# Reading a helical binder against the chaperone modulator CbpM

How does a small helical protein hold on to a target that offers mostly helices itself? The starting design is a 93-residue minibinder, set against CbpM, a chaperone modulator from Bacteroidota; the target chain used here may be one domain of it.

Target sequence: MNQDELVALKILCTHYEVDMSFFSRLHELDLIEIYTEKQVDYVHRDKVGDIERMIRLHMELDINHEGIDTIFNLLDKIDRLESEVTSMRNKLRRYEEDL

Starting design: ESFAERIFRILLERYKELVKMEEELERSHGPHSPAYRDISRILDELEDLLFRIAKRGAEKTKDPKEKKFFLRYYKIFERRRRRRRRRRRRRRR

Predicted structure:
């Protein structure tokens, strides 16, 4: 894994003015993955967008970690359901076209 | 537009889409189909979430327009939650 794929958590802590404990709690809930190399904690670059949203929910709406967990799990359920409905629509459309 | 309002609007649009899908599934597959029941459960959860975000958004915002926006939806979703509670109580009576 190269440096372009990882972002140090200390950078996020400084930029958003949150403690490392905020990220440790998110990790305990399996909301984020933290990679440690040479005693430095990192996250994947492609996950920074979601992490920023989690930080902003906490800082701007005073939503605690359990609330963040609920929001992200609900969004996942919605995404899965929409995929299911889209699949059902595509099967019905194909059936109608074959007639 | 604040982050709170942006995230609320995104969730609200997903809610509106799911309401339409629920109506379509009820007509095409009936109210006992697994897909209809799944959408209904998700809508219940989403209504509770939208209610909580609207409440906190109204409490935290310093923008009068944003406060008015959140208070409107707080009342809408408060009524929807109350209807679900009344339906469950009627079933017990």
């Amino acid at each position: 894994m190269n440096q372009d794929e990882l972002v140090a958590l200390k950078i996020l802590c400084t930029h958003y003015e949150v403690d490392m404990s905020f990220f440790s709690r998110l990790h305990e809930l399996d909301l984020i993955e933290i990679y440690t190399e040479k005693q430095v904690d990192y996250v994947h670059r492609d996950k920074v967008g979601d992490i920023e949203r989690m930080i902003r929910l906490h800082m701007e709406l005073d939503i605690n970690h359990e609330g963040i967990d609920t929001i992200f799990n609900l969004l996942d359920k919605i995404d899965r359901l929409e995929s299911e409905v889209t699949s059902m629509r595509n099967k019905l459309r194909r059936y109608e076209e074959d007639l | 537009e604040s982050f709170a309002e942006r995230i609320f609007r995104i969730l609200l649009e997903r809610y509106k889409e799911l309401v339409k899908m629920e109506e379509e599934l009820e007509r095409s597959h009936g109210p006992h189909s697994p897909a209809y029941r799944d959408i209904s459960r998700i809508l219940d959860e989403l209504e509770d979430l939208l209610f909580r975000i609207a409440k906190r958004g109204a409490e935290k915002t310093k923008d009068p327009k944003e406060k008015k926006f959140f208070l409107r939806y707080y009342k809408i979703f408060e009524r929807r939650r109350r209807r679900r509670r009344r339906r469950r109580r009627r079933r017990r009576r």

Everything that follows, shapes and outcomes alike, comes from a computer model judging predicted interfaces, not from measurement. Whether any of these designs really binds is unknown.

How does the starting design sit? Two of its helices share the work. On helix 1, the binder's Phe3 covers target Arg53, Arg56, Leu57 and Glu60, while Ala4, Leu11 and Leu18 meet target Leu61, Leu75 and Ile78. Further along, Met21 touches Glu82 and Val85, and His29 touches Met88. On helix 2, Ala35, Ile39, Ile42, Leu46 and Leu49 rest against Met88, Leu81, Leu74 and their neighbors.

Charges frame this greasy middle. Binder Arg14 pairs with target Asp79 and Glu82, Glu24 with Arg89, Glu45 with Lys77, and Lys60 with Asp62. Two binder acids also sit near target acids: Glu17 by Glu82, and Asp38 by Glu84.

Each mutant below is compared with the running best, which at first is this starting design.

## Met21 to Val and Glu45 to Tyr

Met21, on helix 1, touches target Glu82 and Val85. Glu45, on helix 2, lies against Leu74 and forms a salt bridge with Lys77. What happens when the first is shortened and the second becomes aromatic?

Prediction: the mutant comes out behind, and the running best stays. The model settles on no clear arrangement, so there are no new contacts to read. One likely factor is that tyrosine has no negative charge to pair with Lys77.

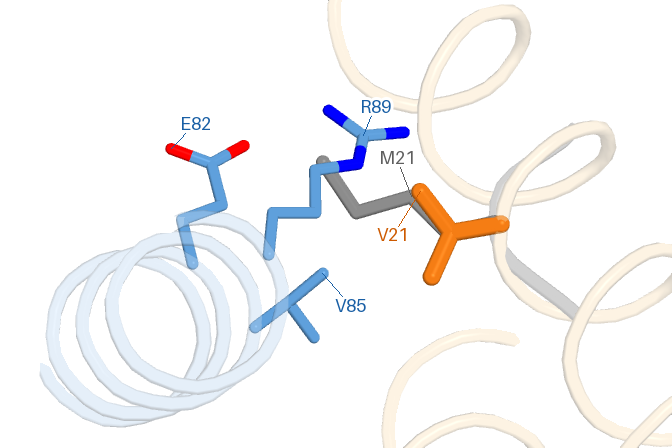
Close-up of Met21 to Val laid onto the earlier design's pose, old side chain gray, new one orange, and target residues Glu82, Val85 and Arg89 blue. In every panel, a dashed line is a polar contact in that particular model; the text goes by what most predictions agree on, which may be fewer bonds.

## Ile39 to Trp and Ile42 to Leu

Both residues are on helix 2. Ile39 rests on target Leu81; Ile42 reaches Lys77, Ile78 and Leu81. One edit adds a great deal of bulk, the other only rearranges a side chain of the same size. Does the surface accept them?

Prediction: this pair is predicted to bind worse, so neither edit is kept. Again no reliable placement emerges. Tryptophan is far larger than isoleucine, and may simply not fit at position 39.

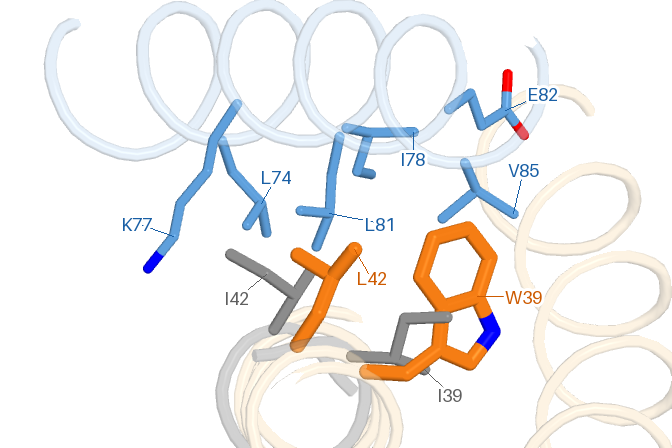
Close-up of Ile42 to Leu and Ile39 to Trp, with target residues Leu74, Lys77, Ile78, Leu81, Glu82 and Val85.

## Ile7 to Val, Leu18 to Gln, Glu24 to Arg and Lys60 to Glu

On helix 1, Ile7 lightly brushes target Leu57 and Leu61, Leu18 covers Ile78, and Glu24 pairs with Arg89. On helix 2, Lys60 pairs with Asp62. What should we expect when two charges are reversed at once?

Prediction: a predicted loss, and the running best is unchanged. The new contacts cannot be read with any confidence. The charge reversals are a plausible cause, since they would set arginine near Arg89 and glutamate near Asp62.

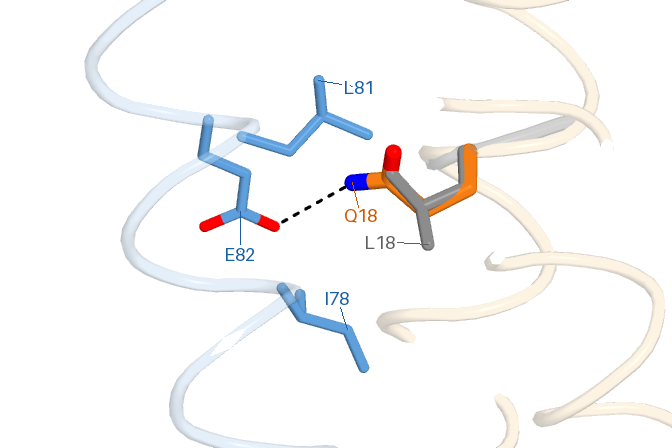
Close-up of Leu18 to Gln, with target residues Ile78, Leu81 and Glu82.

## Ala4 to Tyr, Leu11 to Thr, Arg14 to Lys and Ile42 to Tyr

Three of these residues are on helix 1: Ala4 against target Leu61, Leu11 against Leu75, and Arg14 paired with Asp79 and Glu82. Ile42, on helix 2, touches Lys77, Ile78 and Leu81. Can two tyrosines find room here?

Prediction: predicted affinity is lower, and all four edits are dropped. No dependable pose shows where the new side chains go. Tyrosine is much bulkier than alanine, so crowding at position 4 is one possible reason.

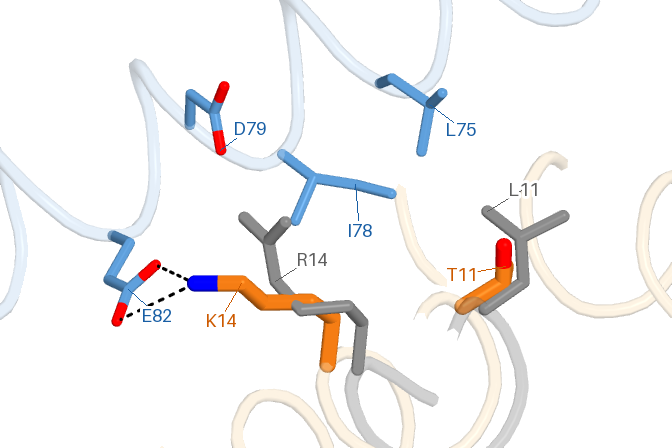
Close-up of Arg14 to Lys and Leu11 to Thr, with target residues Leu75, Ile78, Asp79 and Glu82.

## Ala4 to Leu, Arg6 to Asn and Leu49 to Gln

Ala4, on helix 1, again starts against target Leu61. Arg6, on the same helix, has no lasting contact with the target. Leu49, on helix 2, covers Ile71 and Leu74. What does a polar amide do in that last spot?

Prediction: the mutant falls behind in the prediction, and the running best holds. Its interface is too uncertain to describe. Glutamine is probably a poor match for the greasy pair Ile71 and Leu74, though the other edits may share the blame.

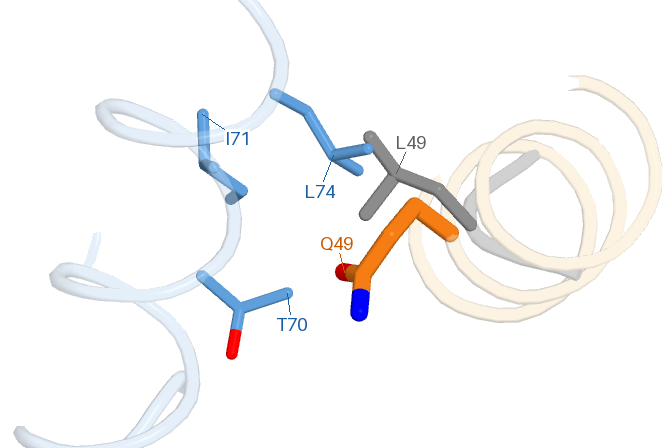
Close-up of Leu49 to Gln, with target residues Thr70, Ile71 and Leu74.

## Ile7 to Leu and Ile42 to Glu

Ile7, on helix 1, makes only light contact with target Leu57 and Leu61. Ile42, on helix 2, sits among Lys77, Ile78 and Leu81. With a lysine so close, might a glutamate be welcome?

Prediction: it is predicted to bind worse, and neither edit is carried forward. The model gives no trustworthy new contacts. A full charge beside Ile78 and Leu81 may cost more than the nearby Lys77 can repay.

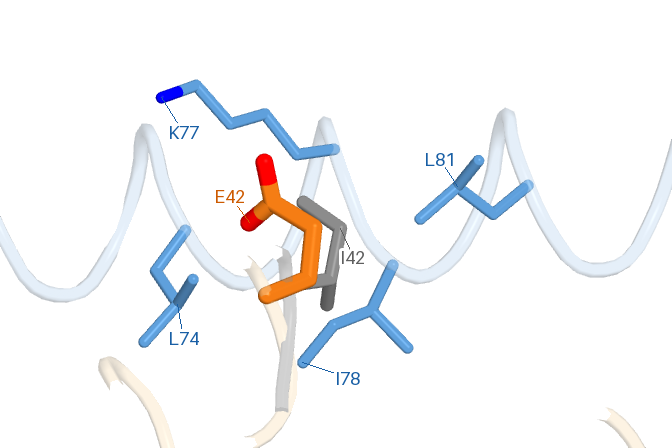
Close-up of Ile42 to Glu, with target residues Leu74, Lys77, Ile78 and Leu81.

## Glu17 to Gln, Leu49 to Val and Arg56 to Lys

Glu17, on helix 1, holds its negative charge close to target Glu82. On helix 2, Leu49 covers Ile71 and Leu74, and the binder's Arg56 grazes Leu61, Asp62 and Ile63. Each edit is modest. Do they add up to anything?

Prediction: a large predicted gain. All three edits enter the running best.

Yet the contacts mostly thin out. Val49 keeps Ile71 but not Leu74, Leu46 loses Ile78, and Lys56 still grazes Leu61 and Asp62. Gln17 stays lightly near Glu82 without a charge, so eased repulsion may help; the contacts do not explain the size of the gain.

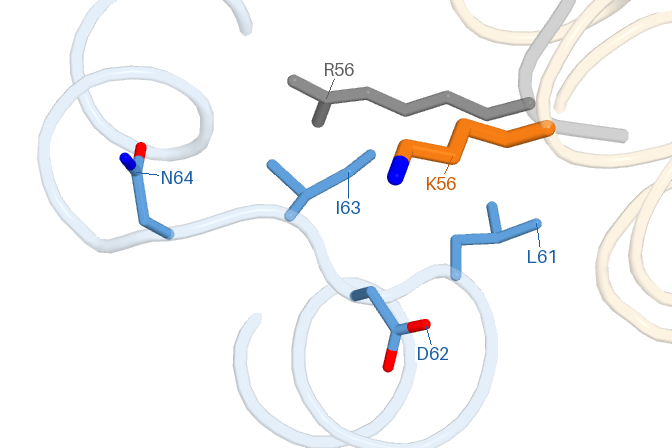
Close-up of Arg56 to Lys, with target residues Leu61, Asp62, Ile63 and Asn64.

## Phe3 to Lys, Leu18 to Ile, Ile42 to Ala and Val49 to Tyr

On helix 1, Phe3 now covers target Arg56, Leu57 and Glu60, and Leu18 covers Ile78. On helix 2, Ile42 touches Lys77, Ile78 and Leu81, while Val49 touches Ile71. Would a lysine do at position 3, with an acid in reach?

Prediction: the mutant comes out far behind, and none of its edits survive. No clear pose is left to inspect. Lysine would bring a positive charge near the target's Arg56, a likely part of the trouble, though four edits changed together.

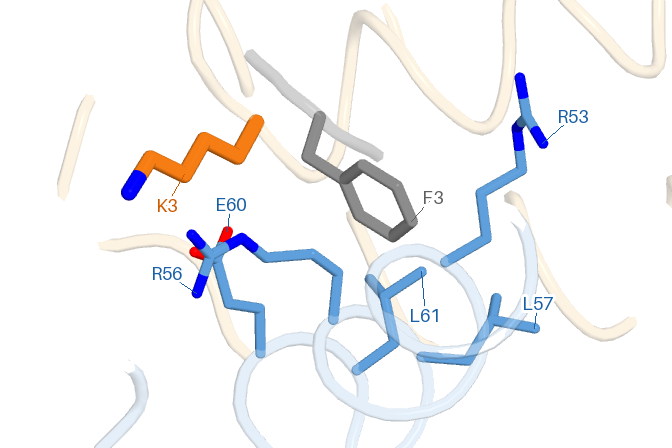
Close-up of Phe3 to Lys, with target residues Arg53, Arg56, Leu57, Glu60 and Leu61.

## Arg14 to Tyr and His29 to Met

Both residues are on helix 1. Arg14 lies against target Ile78 and holds salt bridges with Asp79 and Glu82. His29 touches Met88. Can greasier side chains make up for the lost charge?

Prediction: predicted affinity drops, and the running best stays as it was. Tyr14 does touch Leu75 and Ile78, but the salt bridges are gone. Met29 finds no stable partner, and Ile42 loses Ile78. The missing charge pairs are the likeliest reason.

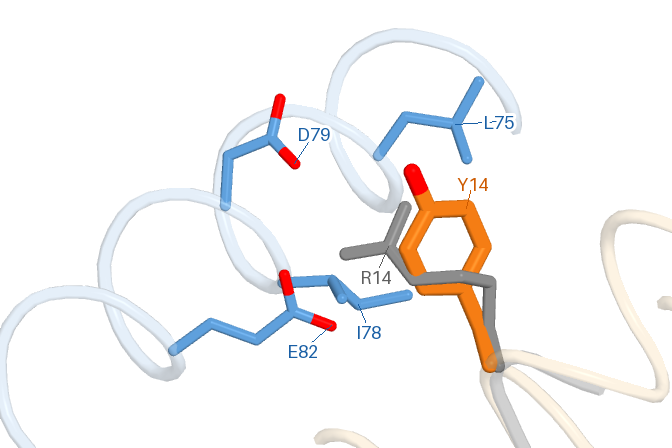
Close-up of Arg14 to Tyr, with target residues Leu75, Ile78, Asp79 and Glu82.

## Phe3 to Ile, Ala35 to Leu, Ile39 to Tyr and Lys56 to Gln

Phe3, on helix 1, covers target Arg56, Leu57 and Glu60. On helix 2, Ala35 brushes Leu81, Ile39 rests on it, and Lys56 grazes Leu61 and Asp62. Three of these edits could reach new partners. Is that enough?

Prediction: a large predicted loss, with nothing carried forward.

New contacts do form. Leu35 meets Met88, Tyr39 meets Leu81 and Val85, Ile53 meets Ile71, and Gln56 hydrogen-bonds to the backbone of Leu61. Ala4 adds a hydrogen bond from its own backbone to Glu60. Against that, Met21 loses Glu82, and Ile3 keeps only Arg56. Isoleucine's smaller reach than phenylalanine's may matter most.

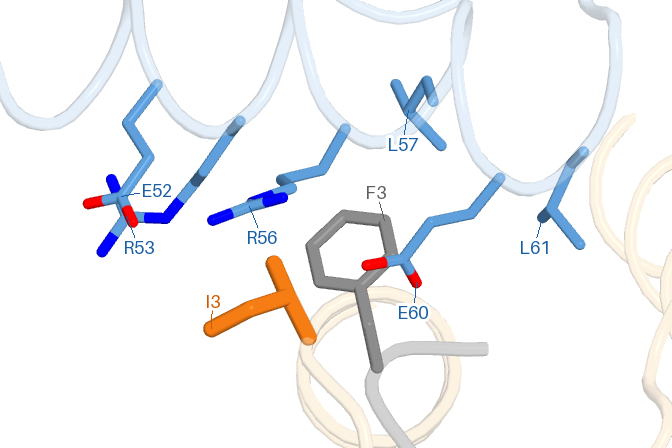
Close-up of Phe3 to Ile, with target residues Glu52, Arg53, Arg56, Leu57, Glu60 and Leu61.

## Ile42 to Thr and Gly57 to Ala

Both residues are on helix 2. Ile42 touches target Lys77, Ile78 and Leu81; Gly57 just brushes Leu61. What if the first becomes smaller and partly polar, and the second gains a methyl group?

Prediction: the mutant comes out ahead and becomes the running best, with both edits kept. Thr42 holds Lys77 and Leu81 but gives up Ile78, and Ala57 still only brushes Leu61. The contacts alone do not account for the gain. Alanine generally suits a helix better than glycine, which may contribute.

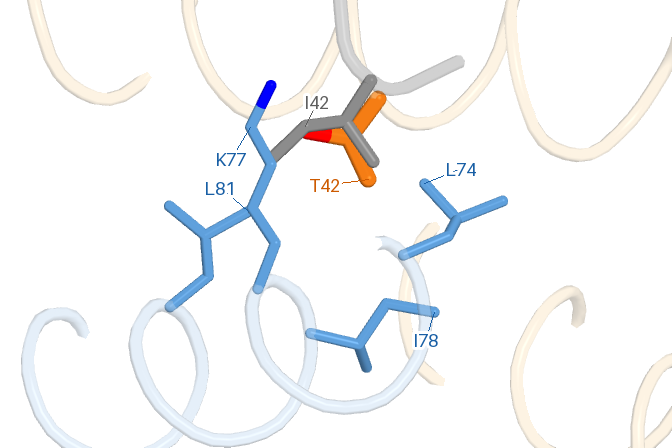
Close-up of Ile42 to Thr, with target residues Leu74, Lys77, Ile78 and Leu81.

## Leu11 to Phe, Met21 to Arg, Glu24 to Asp and Thr42 to Tyr

On helix 1, Leu11 covers target Leu75, Met21 touches Leu81, Glu82 and Val85, and Glu24 pairs with Arg89. On helix 2, Thr42 touches Lys77 and Leu81. Is there space for two larger aromatic side chains?

Prediction: it is predicted to bind far worse, and the running best remains. The model offers no firm arrangement for the new residues. Tyrosine is much larger than threonine, so crowding at position 42 is a reasonable suspicion, not a proven cause.

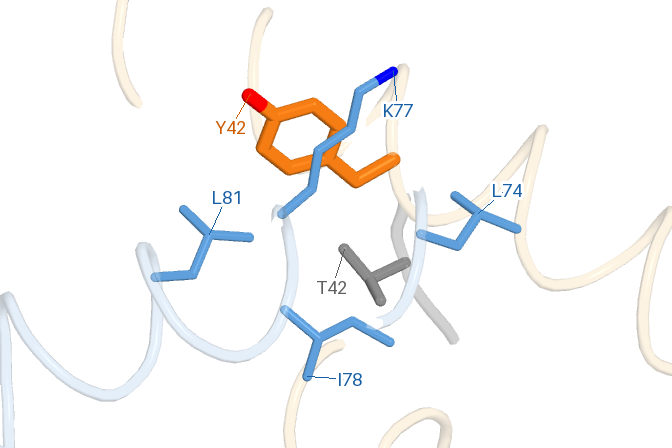
Close-up of Thr42 to Tyr, with target residues Leu74, Lys77, Ile78 and Leu81.

## Ile7 to Gln, Arg14 to Val, Gln17 to Glu and Lys60 to Met

On helix 1, Ile7 covers target Leu57, Arg14 touches Ile78 and pairs with Asp79 and Glu82, and Gln17 brushes Glu82. On helix 2, Lys60 touches Leu61 and Asp62 and pairs with the latter. How much do these charges matter?

Prediction: predicted affinity is much lower, and all four edits are dropped.

Gln7 gains a hydrogen bond to target Arg53 and still touches Leu57. Val14 keeps only Ile78, Glu17 has no stable contact, and Met60 just grazes Glu60. Elsewhere, Phe3 swaps Glu60 for Leu61, Leu11 swaps Leu75 for Ile71, Ile53 gains Leu61, and Ala35 loses Met88. Losing the salt bridges of Arg14 is a probable contributor.

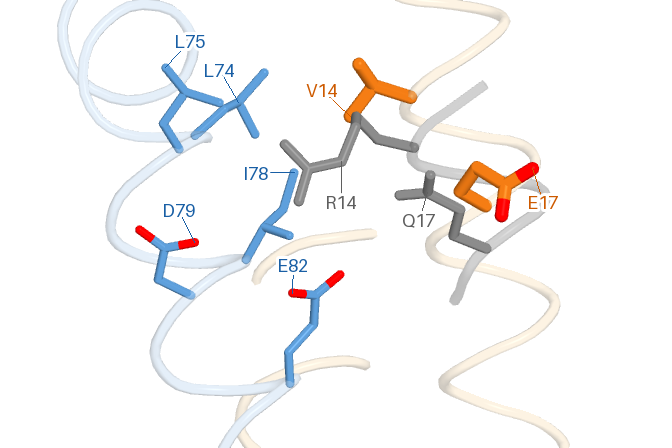
Close-up of Arg14 to Val and Gln17 to Glu, with target residues Leu74, Leu75, Ile78, Asp79 and Glu82.

## Ile7 to Gln, Arg14 to Asn, Leu18 to Ile and Ala35 to Arg

The helix 1 residues start as before: Ile7 on target Leu57, Arg14 on Ile78 with its two acids, Leu18 on Ile78. Ala35, on helix 2, touches Met88. Can a new arginine at 35 stand in for the one removed at 14?

Prediction: the mutant lands behind the running best, which is kept.

Arg35 does form a salt bridge with Glu84 while touching Met88, and Asp38 now pairs with Lys77 instead of crowding Glu84. Gln7 bonds to Arg53, and Ile18 still covers Ile78. But Asn14 touches only Leu75 and Ile78, and Leu46 loses Leu74. The uncharged Asn14 cannot form salt bridges, which may outweigh the gains.

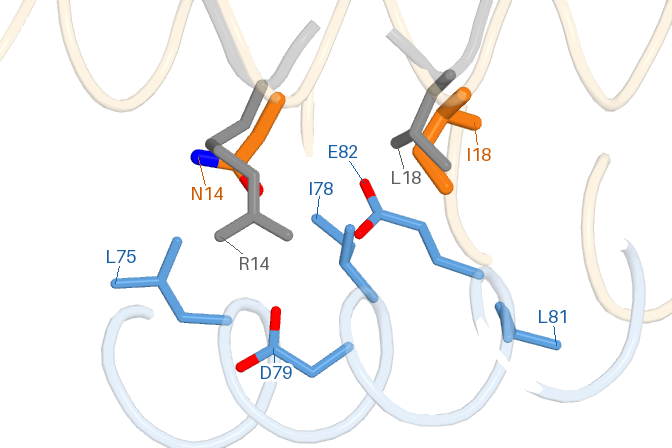
Close-up of Arg14 to Asn and Leu18 to Ile, with target residues Leu75, Ile78, Asp79, Leu81 and Glu82.

## Arg14 to Asn, Ser28 to Val and Val49 to Thr

Arg14, on helix 1, still holds target Asp79 and Glu82 and touches Ile78. Ser28, near the end of that helix, brushes Leu92. Val49, on helix 2, covers Ile71. What does asparagine do at 14 in different company?

Prediction: another predicted loss, and no edit is retained. Asn14 keeps Ile78 alone, Val28 still only brushes Leu92, and Thr49 touches both Ile71 and Leu74. Leu25 loses Val85 and Leu46 loses Leu74. The vanished salt bridges at position 14 again offer the simplest explanation.

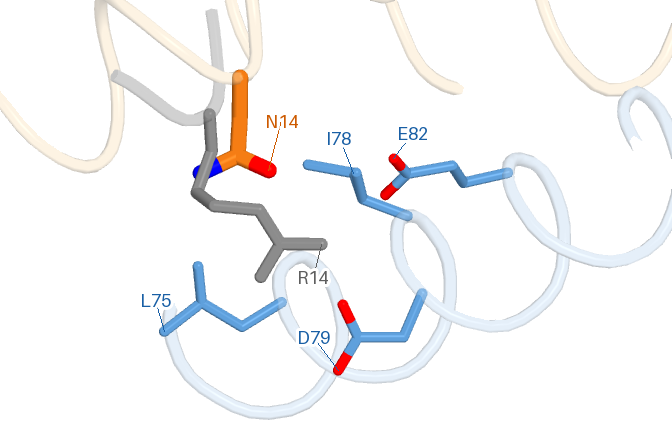
Close-up of Arg14 to Asn, with target residues Leu75, Ile78, Asp79 and Glu82.

## Asp38 to Glu, Arg52 to Phe, Ile53 to Val and Lys60 to His

All four residues are on helix 2. Asp38 sits near target Glu84, a like charge. Arg52 has no lasting contact, Ile53 brushes Leu61, Ile63 and Ile71, and Lys60 touches Leu61 and Asp62 with a salt bridge to the latter. Is it wise to touch that salt bridge?

Prediction: the mutant is predicted to bind better, and all four edits join the running best.

Phe52 now covers Ile63, and Glu38 reaches Leu81 while staying near Glu84. His60 still touches Leu61 and Asp62, without the salt bridge. Val53 only brushes Ile71, and Val49 trades Ile71 for Leu74. The new greasy contact between Phe52 and Ile63 may help, but no single edit is isolated.

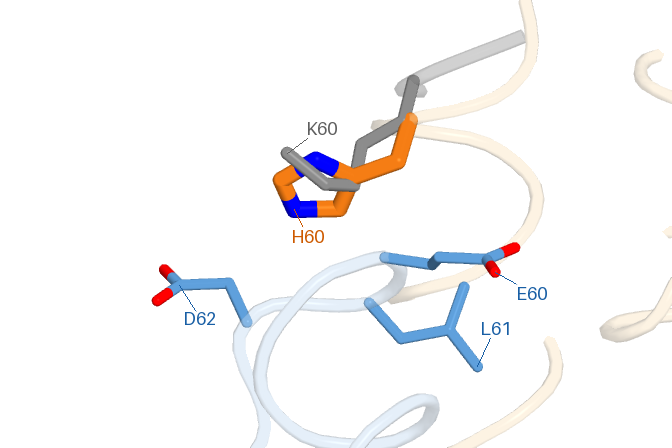
Close-up of Lys60 to His, with target residues Glu60, Leu61 and Asp62.

## The final design

That last mutant is the overall best, and it comes out far ahead of the starting design in the prediction. The model is confident in its predicted interface, in which the binder's Lys56 now pairs with target Asp62.

Final design: ESFAERIFRILLERYKQLVKMEEELERSHGPHSPAYREISRTLDELEDVLFFVAKKAAEHTKDPKEKKFFLRYYKIFERRRRRRRRRRRRRRR

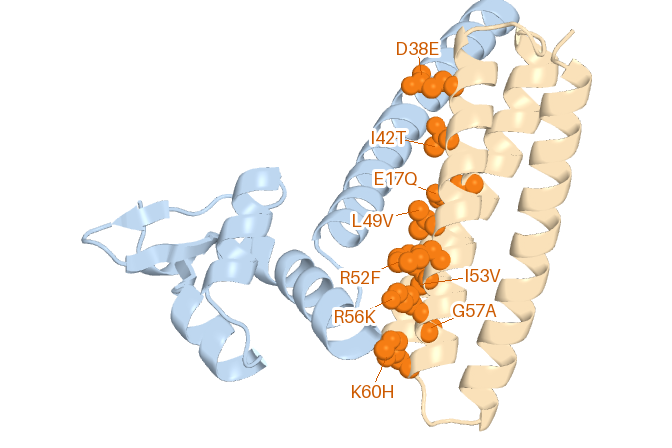
The whole final complex, target pale blue and binder pale orange, with side chains that differ from the start shown as orange spheres.

## What does this target want from a binder?

The predictions favor a greasy core framed by matched charges. Because edits always came in groups, each lesson is a tendency, not a proof.

Where does the core lie? Phe3, Leu11, Leu18 and Met21 on helix 1, with Ile39 and Leu46 on helix 2, cover a strip from target Leu57 to Val85. Phe3 looks worth keeping: lysine and isoleucine there both came with large predicted losses. Ala4 is best left small, as tyrosine and leucine both sat in losing groups.

Which charges matter? Arg14, facing Asp79 and Glu82, has the most consistent support. Every replacement tried fell behind, even lysine, which keeps the charge. Glu24 toward Arg89 and Glu45 toward Lys77 also look worth keeping. At position 17, neutral glutamine is favored over glutamate beside Glu82.

What suits the remaining helix 2 positions? At 42, threonine is favored, while leucine, tyrosine, glutamate and alanine all came in losing groups. At 49, valine is favored over glutamine, tyrosine and threonine. Near target Leu61, Asp62 and Ile63, the predictions favor Phe52, Lys56 and His60, and glutamate at 60 is best avoided.

And the broadest caution? More contacts did not reliably mean higher predicted affinity: some losing mutants gained partners, and the largest step forward lost a few.